# Minibinder edits against a SnoaL-like domain-containing protein

The target was a SnoaL-like domain-containing protein from leotiomyceta.

Target sequence: MASTSPSAVLRQRIEATVKSFLATFEDGSIQNDASIINRDVTDDCKRYILPAPLRQAFGLPDDFFFDNAKFEEAFAKDIGVLKFRNNILSDLVIDTEARRAAITAIAEVHEKTGEVYLSESAWFLYFNEDGSKVEKVTEFCDKDAIVRMAQASA

Starting binder: SKEEKLDKKIKKVIKKLEKEIEKVEKKGEFSESDLYEIGKLLVALLSLIKERADVSGKPDKALDEIEKKWAGKINAKVAREILKEFKKIYEKIK

The predicted pose of the binder on its target:
């Protein structure tokens, strides 16, 4: 412990937080508990979505973001008909000075119909001072997968 | 049949969208949650009607352009006009 630099400690904390944060989609869907989606974020976390064509297709303004309540509400509707499983993470990059991380994630989306497809995302995460919570999210989404999810939950 | 399944789902989404638009019209305001919900229903409806058009063999160029009418600028009035246009296109292609 004493031999671990502050930067190395922060890196380890950020990596653990990234993994816990991205696990909330599966954990929340399997446990049917939408509140899990917010377990690893600060109270004032802002979640942005990209690419711009997806945001625009939803009629959303350029500066749109989900706060915790809005995201939990949206997630609750999704997990009523969808399960998220087998999220595979790769290409993790951590910048401890800026308290940022980037990572690629590929998850299975399981519909009640038995249909299964992949949802691939790039995640850009920003952390609080000790790296224990995410305070800002940008998710670069697979537009086709999101549209399929919207069809299922509509 | 595939046509029957699509028609059932399209009608369900139209009904939900009508309800959400009515709610916003009564409130006189358009929250970010309303934006997301209405946007989600519009995206789903476009996708379903495109699929229905393909099944009917009746592609309609209006479906390629309709998204632009609400992209980044949805409100209750726009949503109402778009829903009206979707119903018109749907009747034409089913």
């Amino acid at each position: 412990m004493a031999s671990t630099s502050p930067s190395a400690v922060l890196r380890q904390r950020i990596e653990a937080t990234v993994k816990s944060f991205l696990a909330t989609f599966e954990d929340g869907s399997i446990q049917n508990d939408a509140s899990i989606i917010n377990r690893d974020v600060t109270d004032d976390c802002k979640r942005y979505i990209l690419p711009a064509p997806l945001r625009q297709a939803f009629g959303l303004p350029d500066d749109f973001f989900f706060d915790n309540a809005k995201f939990e509400e949206a997630f609750a509707k999704d997990i009523g008909v969808l399960k998220f499983r087998n999220n595979i993470l790769s290409d993790l990059v951590i910048d401890t000075e800026a308290r940022r991380a980037a990572i690629t994630a590929i998850a299975e989306v399981h519909e009640k119909t038995g249909e299964v497809y992949l949802s691939e995302s790039a995640w850009f995460l920003y952390f609080n001072e000790d790296g224990s919570k995410v305070e800002k999210v940008t998710e670069f989404c697979d537009k086709d997968a999101i549209v399929r999810m919207a069809q299922a939950s509509a | 049949s595939k046509e029957e399944k699509l028609d059932k789902k399209i009608k369900k989404v139209i009904k939900k969208l009508e309800k959400e638009i009515e709610k916003v019209e009564k409130k006189g305001e358009f929250s970010e949650s309303d934006l997301y919900e209405i946007g989600k229903l519009l995206v789903a409806l476009l996708s379903l009607i495109k699929e229905r058009a393909d099944v009917s063999g009746k592609p309609d160029k209006a479906l390629d352009e309709i998204e632009k009418k609400w992209a980044g600028k949805i409100n209750a009035k726009v949503a109402r006009e778009i829903l009206k246009e979707f119903k018109k296109i749907y009747e034409k292609i089913k």

All structures, and all verdicts on whether an edit strengthened, weakened or preserved binding, were computed rather than measured.

Mutant 1. Y36→Q + S47→V was made on the starting binder, the first template. In binder helix 2, Y36 lay against target F58, L60, F66 and A74, and S47 hydrogen-bonded to target Q151. With the template as the baseline, the pair sharply lowered predicted affinity. No reliable bound structure emerged. Losing an aromatic ring from a hydrophobic patch and losing a hydrogen-bonding hydroxyl were both plausible causes.

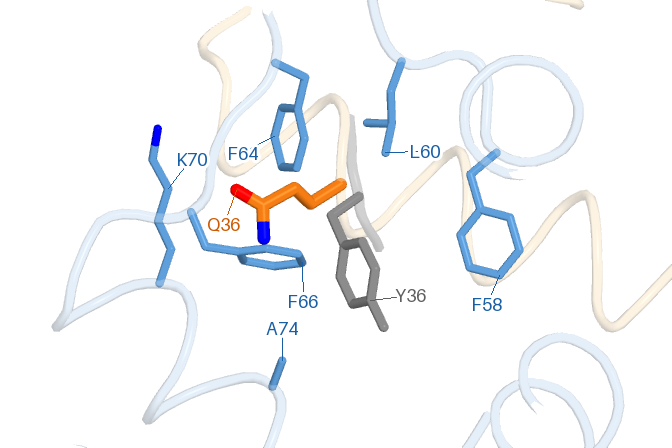
Y36→Q near target F58, L60, F66 and A74, with the old side chain gray, the new one orange and target residues blue. These views use one predicted model apiece and draw its polar contacts as dashes; the text counts only contacts that most of the models share.

Mutant 2. G39→I + V43→W enlarged two helix 2 residues. G39 had only grazed target A57 and F58, while V43 rested on both and on target V147. Predicted binding resembled that of the template, which was kept. I39 met target F58, and W43 retained the valine's partners, reached target K143 and hydrogen-bonded to the target A57 backbone. The binder shifted, gaining some contacts and losing others, including the salt bridge from its E32 to target K70, so the changes may have cancelled.

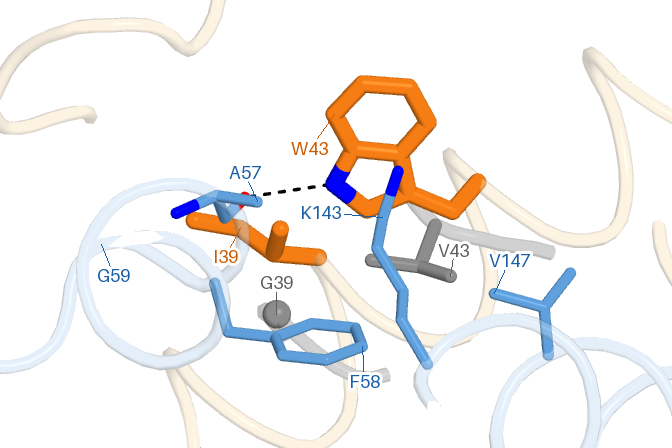
G39→I + V43→W beside target A57, F58, K143 and V147.

Mutant 3. G39→L + L48→K + K73→L replaced the same glycine, a helix 2 leucine touching target Q151, and a loop lysine that brushed target G59. Judged against the template, the modelled hold on the target was far looser. The binder could not be placed with confidence, so there were no contacts to show which edit was responsible.

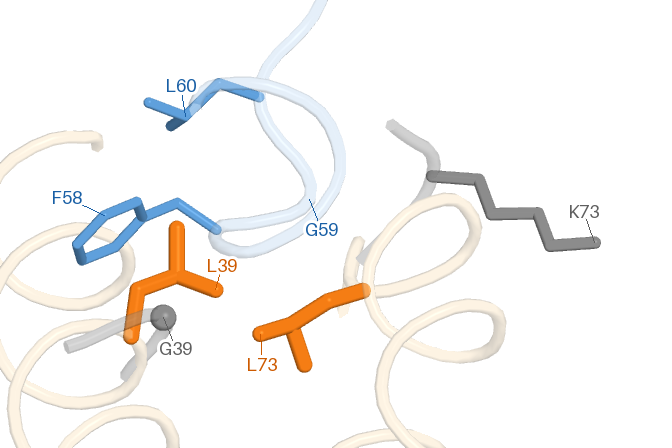
G39→L + K73→L near target F58, G59 and L60.

Mutant 4. L35→R changed a helix 2 leucine at the fringe of target F58, G59, L60 and P61. According to the structural model, the edit left binding essentially unaffected, and it was not kept. R35 settled against target G59 and L60, and binder E67 gained a salt bridge to target K143. The contacts did not explain why these additions brought no benefit.

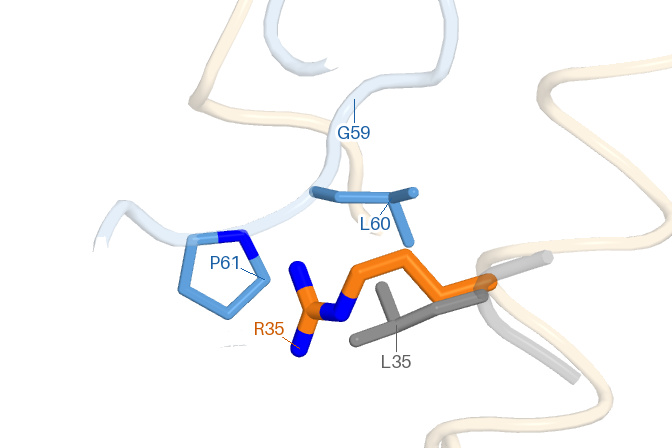
L35→R alongside target G59, L60 and P61.

Mutant 5. D54→E lengthened an acidic helix 2 residue that had no lasting contact with the target. The computed result for binding was parity with the template, which stayed in place. E54 made no lasting contact either, although binder K9 gained a hydrogen bond to the target A154 backbone. Keeping the same charge away from the interface probably changed little that mattered.

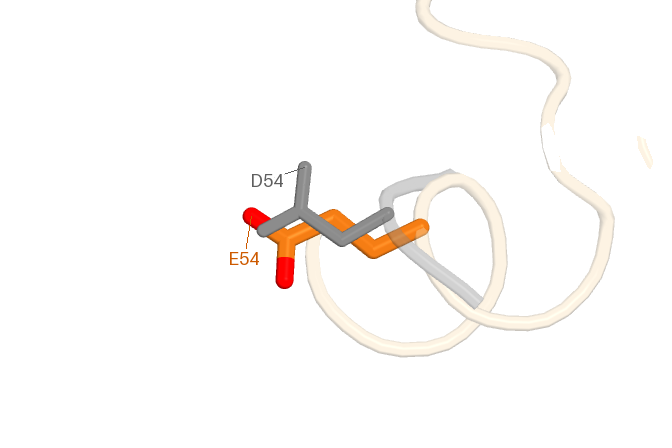
D54→E, with no target residue near enough to draw.

Mutant 6. G39→Y + A44→M altered two small helix 2 residues, the glycine near target A57 and F58 and an alanine set against target Q151. In predicted binding, the mutant was severely impaired. It had no dependable docked arrangement. One or both larger side chains may have crowded the helix off the target, but their effects could not be separated.

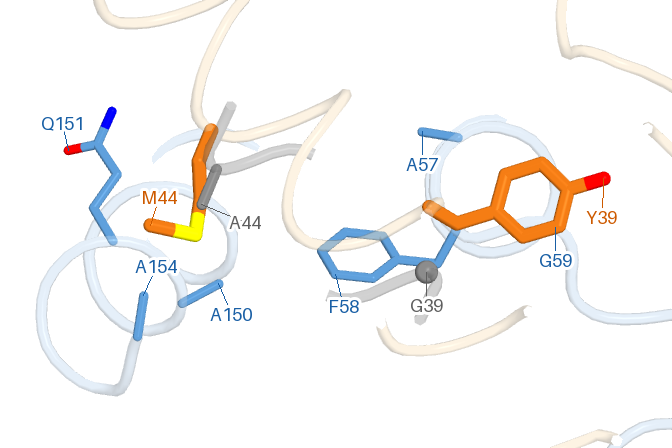
G39→Y + A44→M near target A57, F58, A150 and Q151.

Mutant 7. Y36→R + G39→A + L48→F edited the tyrosine on target F58, L60, F66 and A74, the glycine near target F58, and the leucine on target Q151. Together they kept predicted affinity near the template's baseline and were not adopted. Of the tyrosine's partners, R36 retained only L60. A39 reached target F58, F48 stayed on target Q151, and binder E67 paired with target K143. These contacts may have offset the missing tyrosine ring, or arginine's long side chain may have partly replaced it.

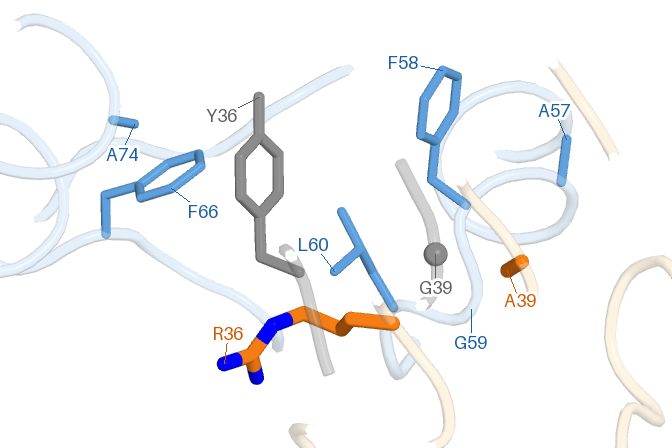
Y36→R + G39→A among target F58, L60, F66 and A74.

Mutant 8. L41→V shortened a helix 2 leucine that leaned on target A154. Modelled binding was much like that of the template, so leucine stayed. V41 had no consistent partner and binder K16 lost its hydrogen bond to the target A154 backbone, while binder A44 picked up target A150. The leucine's contact with the end of the target chain appeared to be minor or easily replaced.

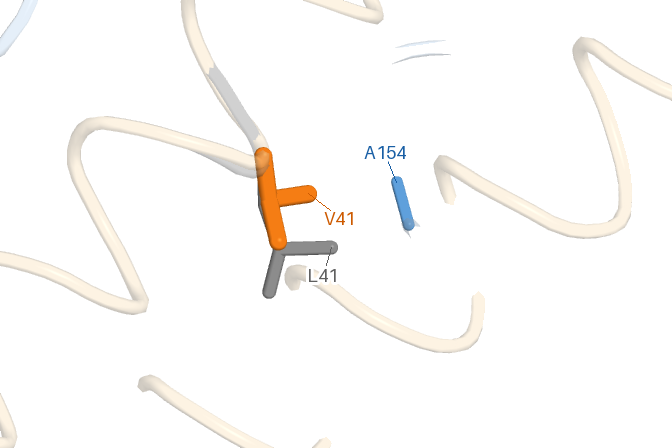
L41→V next to target A154.

Mutant 9. Y36→Q + I74→T changed the tyrosine on the target's hydrophobic patch and a loop isoleucine touching target G59. Compared with the template, the predicted hold on the target was looser. Q36 touched only target F64, giving up F58, L60, F66 and A74, whereas T74 still met target G59. Poorer coverage of the patch by a smaller, polar side chain was the likeliest reason, though neither edit was tested alone.

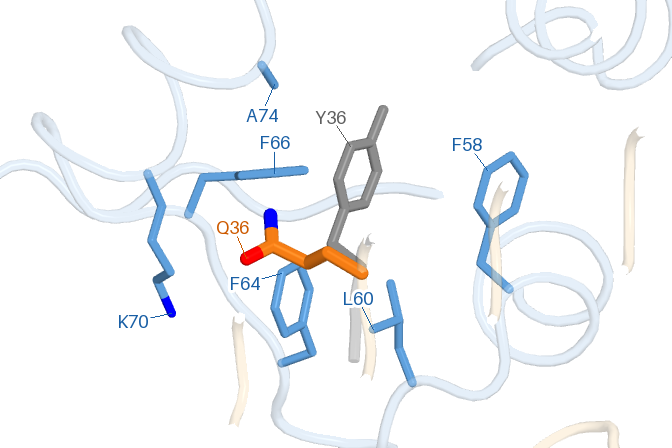
Y36→Q with target F58, L60, F64, F66 and A74.

Mutant 10. E67→W + W70→L altered helix 3, where E67 sat against target A57 and W70 hydrogen-bonded to that residue's backbone. According to the model, the pair greatly decreased binding. No trustworthy complex was obtained. The bulk or lost charge at binder position 67 may have been to blame, possibly in combination with the missing hydrogen bond at 70.

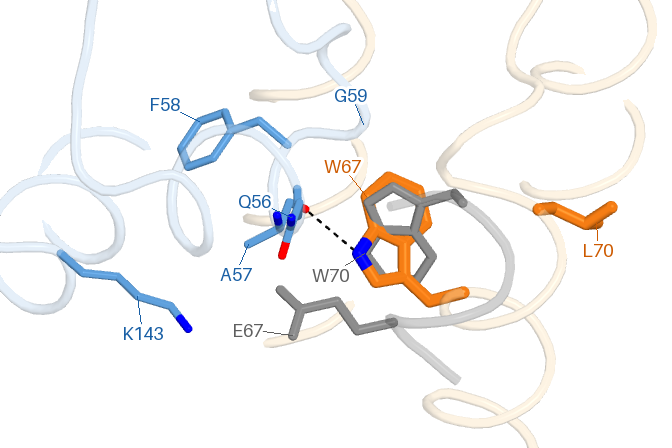
E67→W + W70→L near target Q56, A57 and K143.

Mutant 11. L35→Q replaced the leucine bordering the target stretch from F58 to P61. Computed binding came out level with the template, and the edit was dropped. Q35 skimmed the same residues as lightly as leucine had, suggesting that the interface did not depend on a hydrophobic side chain there.

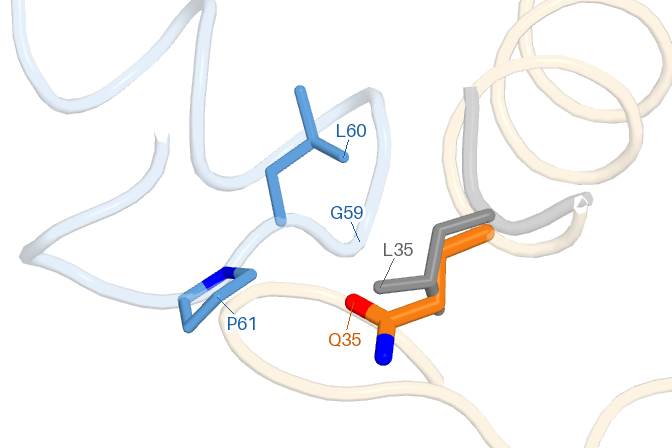
L35→Q alongside target G59, L60 and P61.

Mutant 12. K40→H replaced a helix 2 lysine lying against target F58 and A150. In predicted binding, the mutant was improved, and it became the template. H40 kept both partners, added target S153 and A154, and hydrogen-bonded to target S153 and the A150 backbone. Binder K9 also gained a hydrogen bond to the target A154 backbone. The compact ring, able both to pack and to form hydrogen bonds, probably suited this partly polar site better than a flexible lysine.

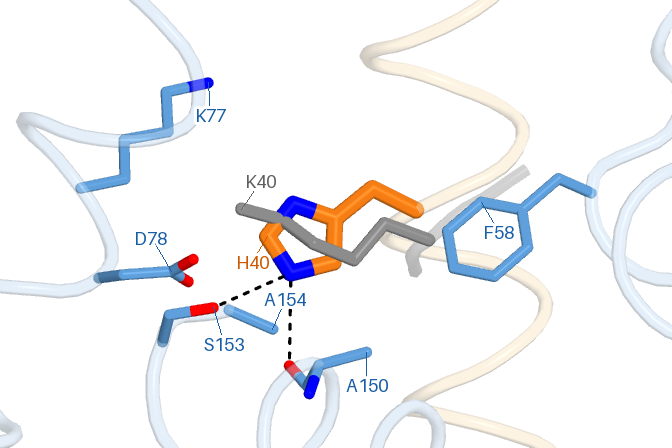
K40→H among target F58, A150, S153 and A154.

Mutant 13. E37→D + I74→V trimmed a helix 2 glutamate, salt-bridged to target K77, and the loop isoleucine on target G59. With the H40 template as the baseline, the pair raised predicted affinity, and both edits were carried forward. D37 paired with target K70 instead, despite lying near the like-charged target E73, and binder E32 lost its own bridge to that lysine. V74 remained on target G59. The new charge pairing may have helped, but the contacts gave no clear explanation and neither edit was isolated.

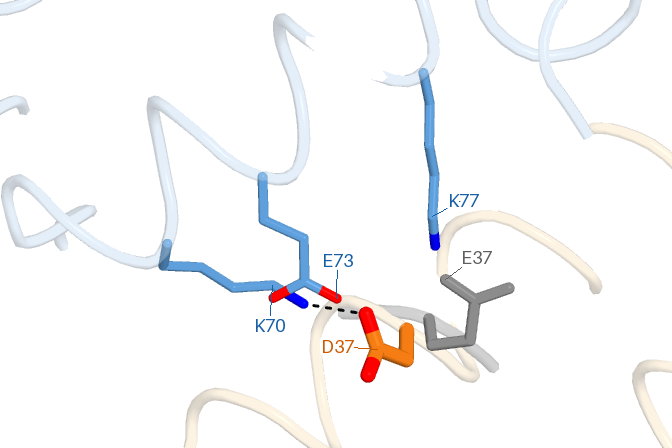
E37→D near target K70, E73 and K77.

Mutant 14. E32→I + L35→R + W70→L spanned helices 2 and 3. In the template, E32 sat near the similarly charged target D63, L35 touched target P61, and W70 hydrogen-bonded to the target A57 backbone. Predicted binding surpassed that of the template, and the mutant took its place. I32 nestled against target P61 and F64, R35 kept P61 and hydrogen-bonded to the target G59 backbone, and L70 rested on target A57. Binder E67 and V74 lost their contacts. Trading charge repulsion for hydrophobic contact at position 32 was a plausible contributor, but the credit could not be divided. L35→R had been neutral on an earlier template, and W70→L had been part of a large loss, so their value may have depended on context.

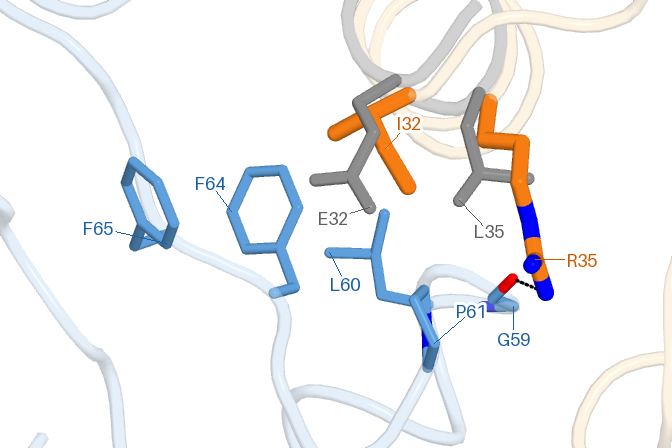
E32→I + L35→R beside target G59, P61 and F64.

Mutant 15. D37→Y + V43→L replaced the aspartate paired with target K70 and the valine on target A57, F58 and V147. Judged against the template, the modelled hold was much looser, and neither edit was kept. No bound position could be assigned reliably. Tyrosine could not have preserved the salt bridge, and leucine may have fitted poorly, although size alone seemed an unlikely cause because mutant 2 had tolerated tryptophan at position 43.

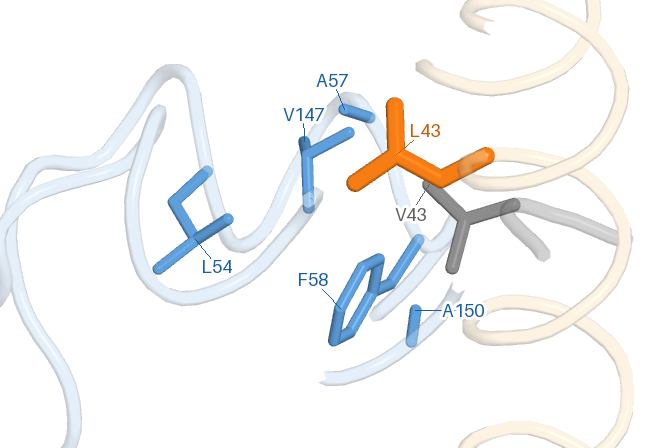
V43→L among target L54, A57, F58 and V147.

The best design overall was mutant 14, which carried E32→I + L35→R + E37→D + K40→H + W70→L + I74→V. It was predicted to bind far better than the starting binder, and its interface was modelled with confidence.

Final binder: SKEEKLDKKIKKVIKKLEKEIEKVEKKGEFSISDRYDIGHLLVALLSLIKERADVSGKPDKALDEIEKKLAGKVNAKVAREILKEFKKIYEKIK

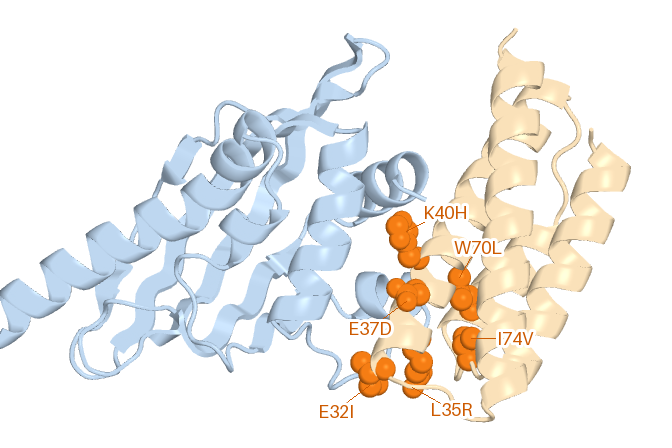
The whole final complex, with the target pale blue, the binder pale orange and side chains that differ from the start as orange spheres.

The predictions favored a binder whose helix 2 covered the hydrophobic surface around target F58 and made polar contacts at its edges. Binder Y36 and V43 supplied the central packing. Histidine at binder position 40, linking target F58 to A150, S153 and A154, was the only edit to improve predicted binding by itself. The favored combinations also placed a hydrophobic residue at 32 against target P61 and F64, arginine at 35 by the target G59 backbone, and a short acid at 37 facing target K70. Around this core, binder S47 and E51 hydrogen-bonded to target Q151, binder K9 and K16 held the backbone at the target's C-terminus, and binder L70 covered target A57.

The predictions argued against glutamine at binder position 36, leucine or tyrosine at 39, methionine at 44, tryptophan at 67, and tyrosine at 37 with leucine at 43. Each warning came from combined edits, and other combinations tolerated arginine at 36 and alanine or isoleucine at 39, so the predicted fit seemed to depend on the particular side chain and its neighbours more than on size alone.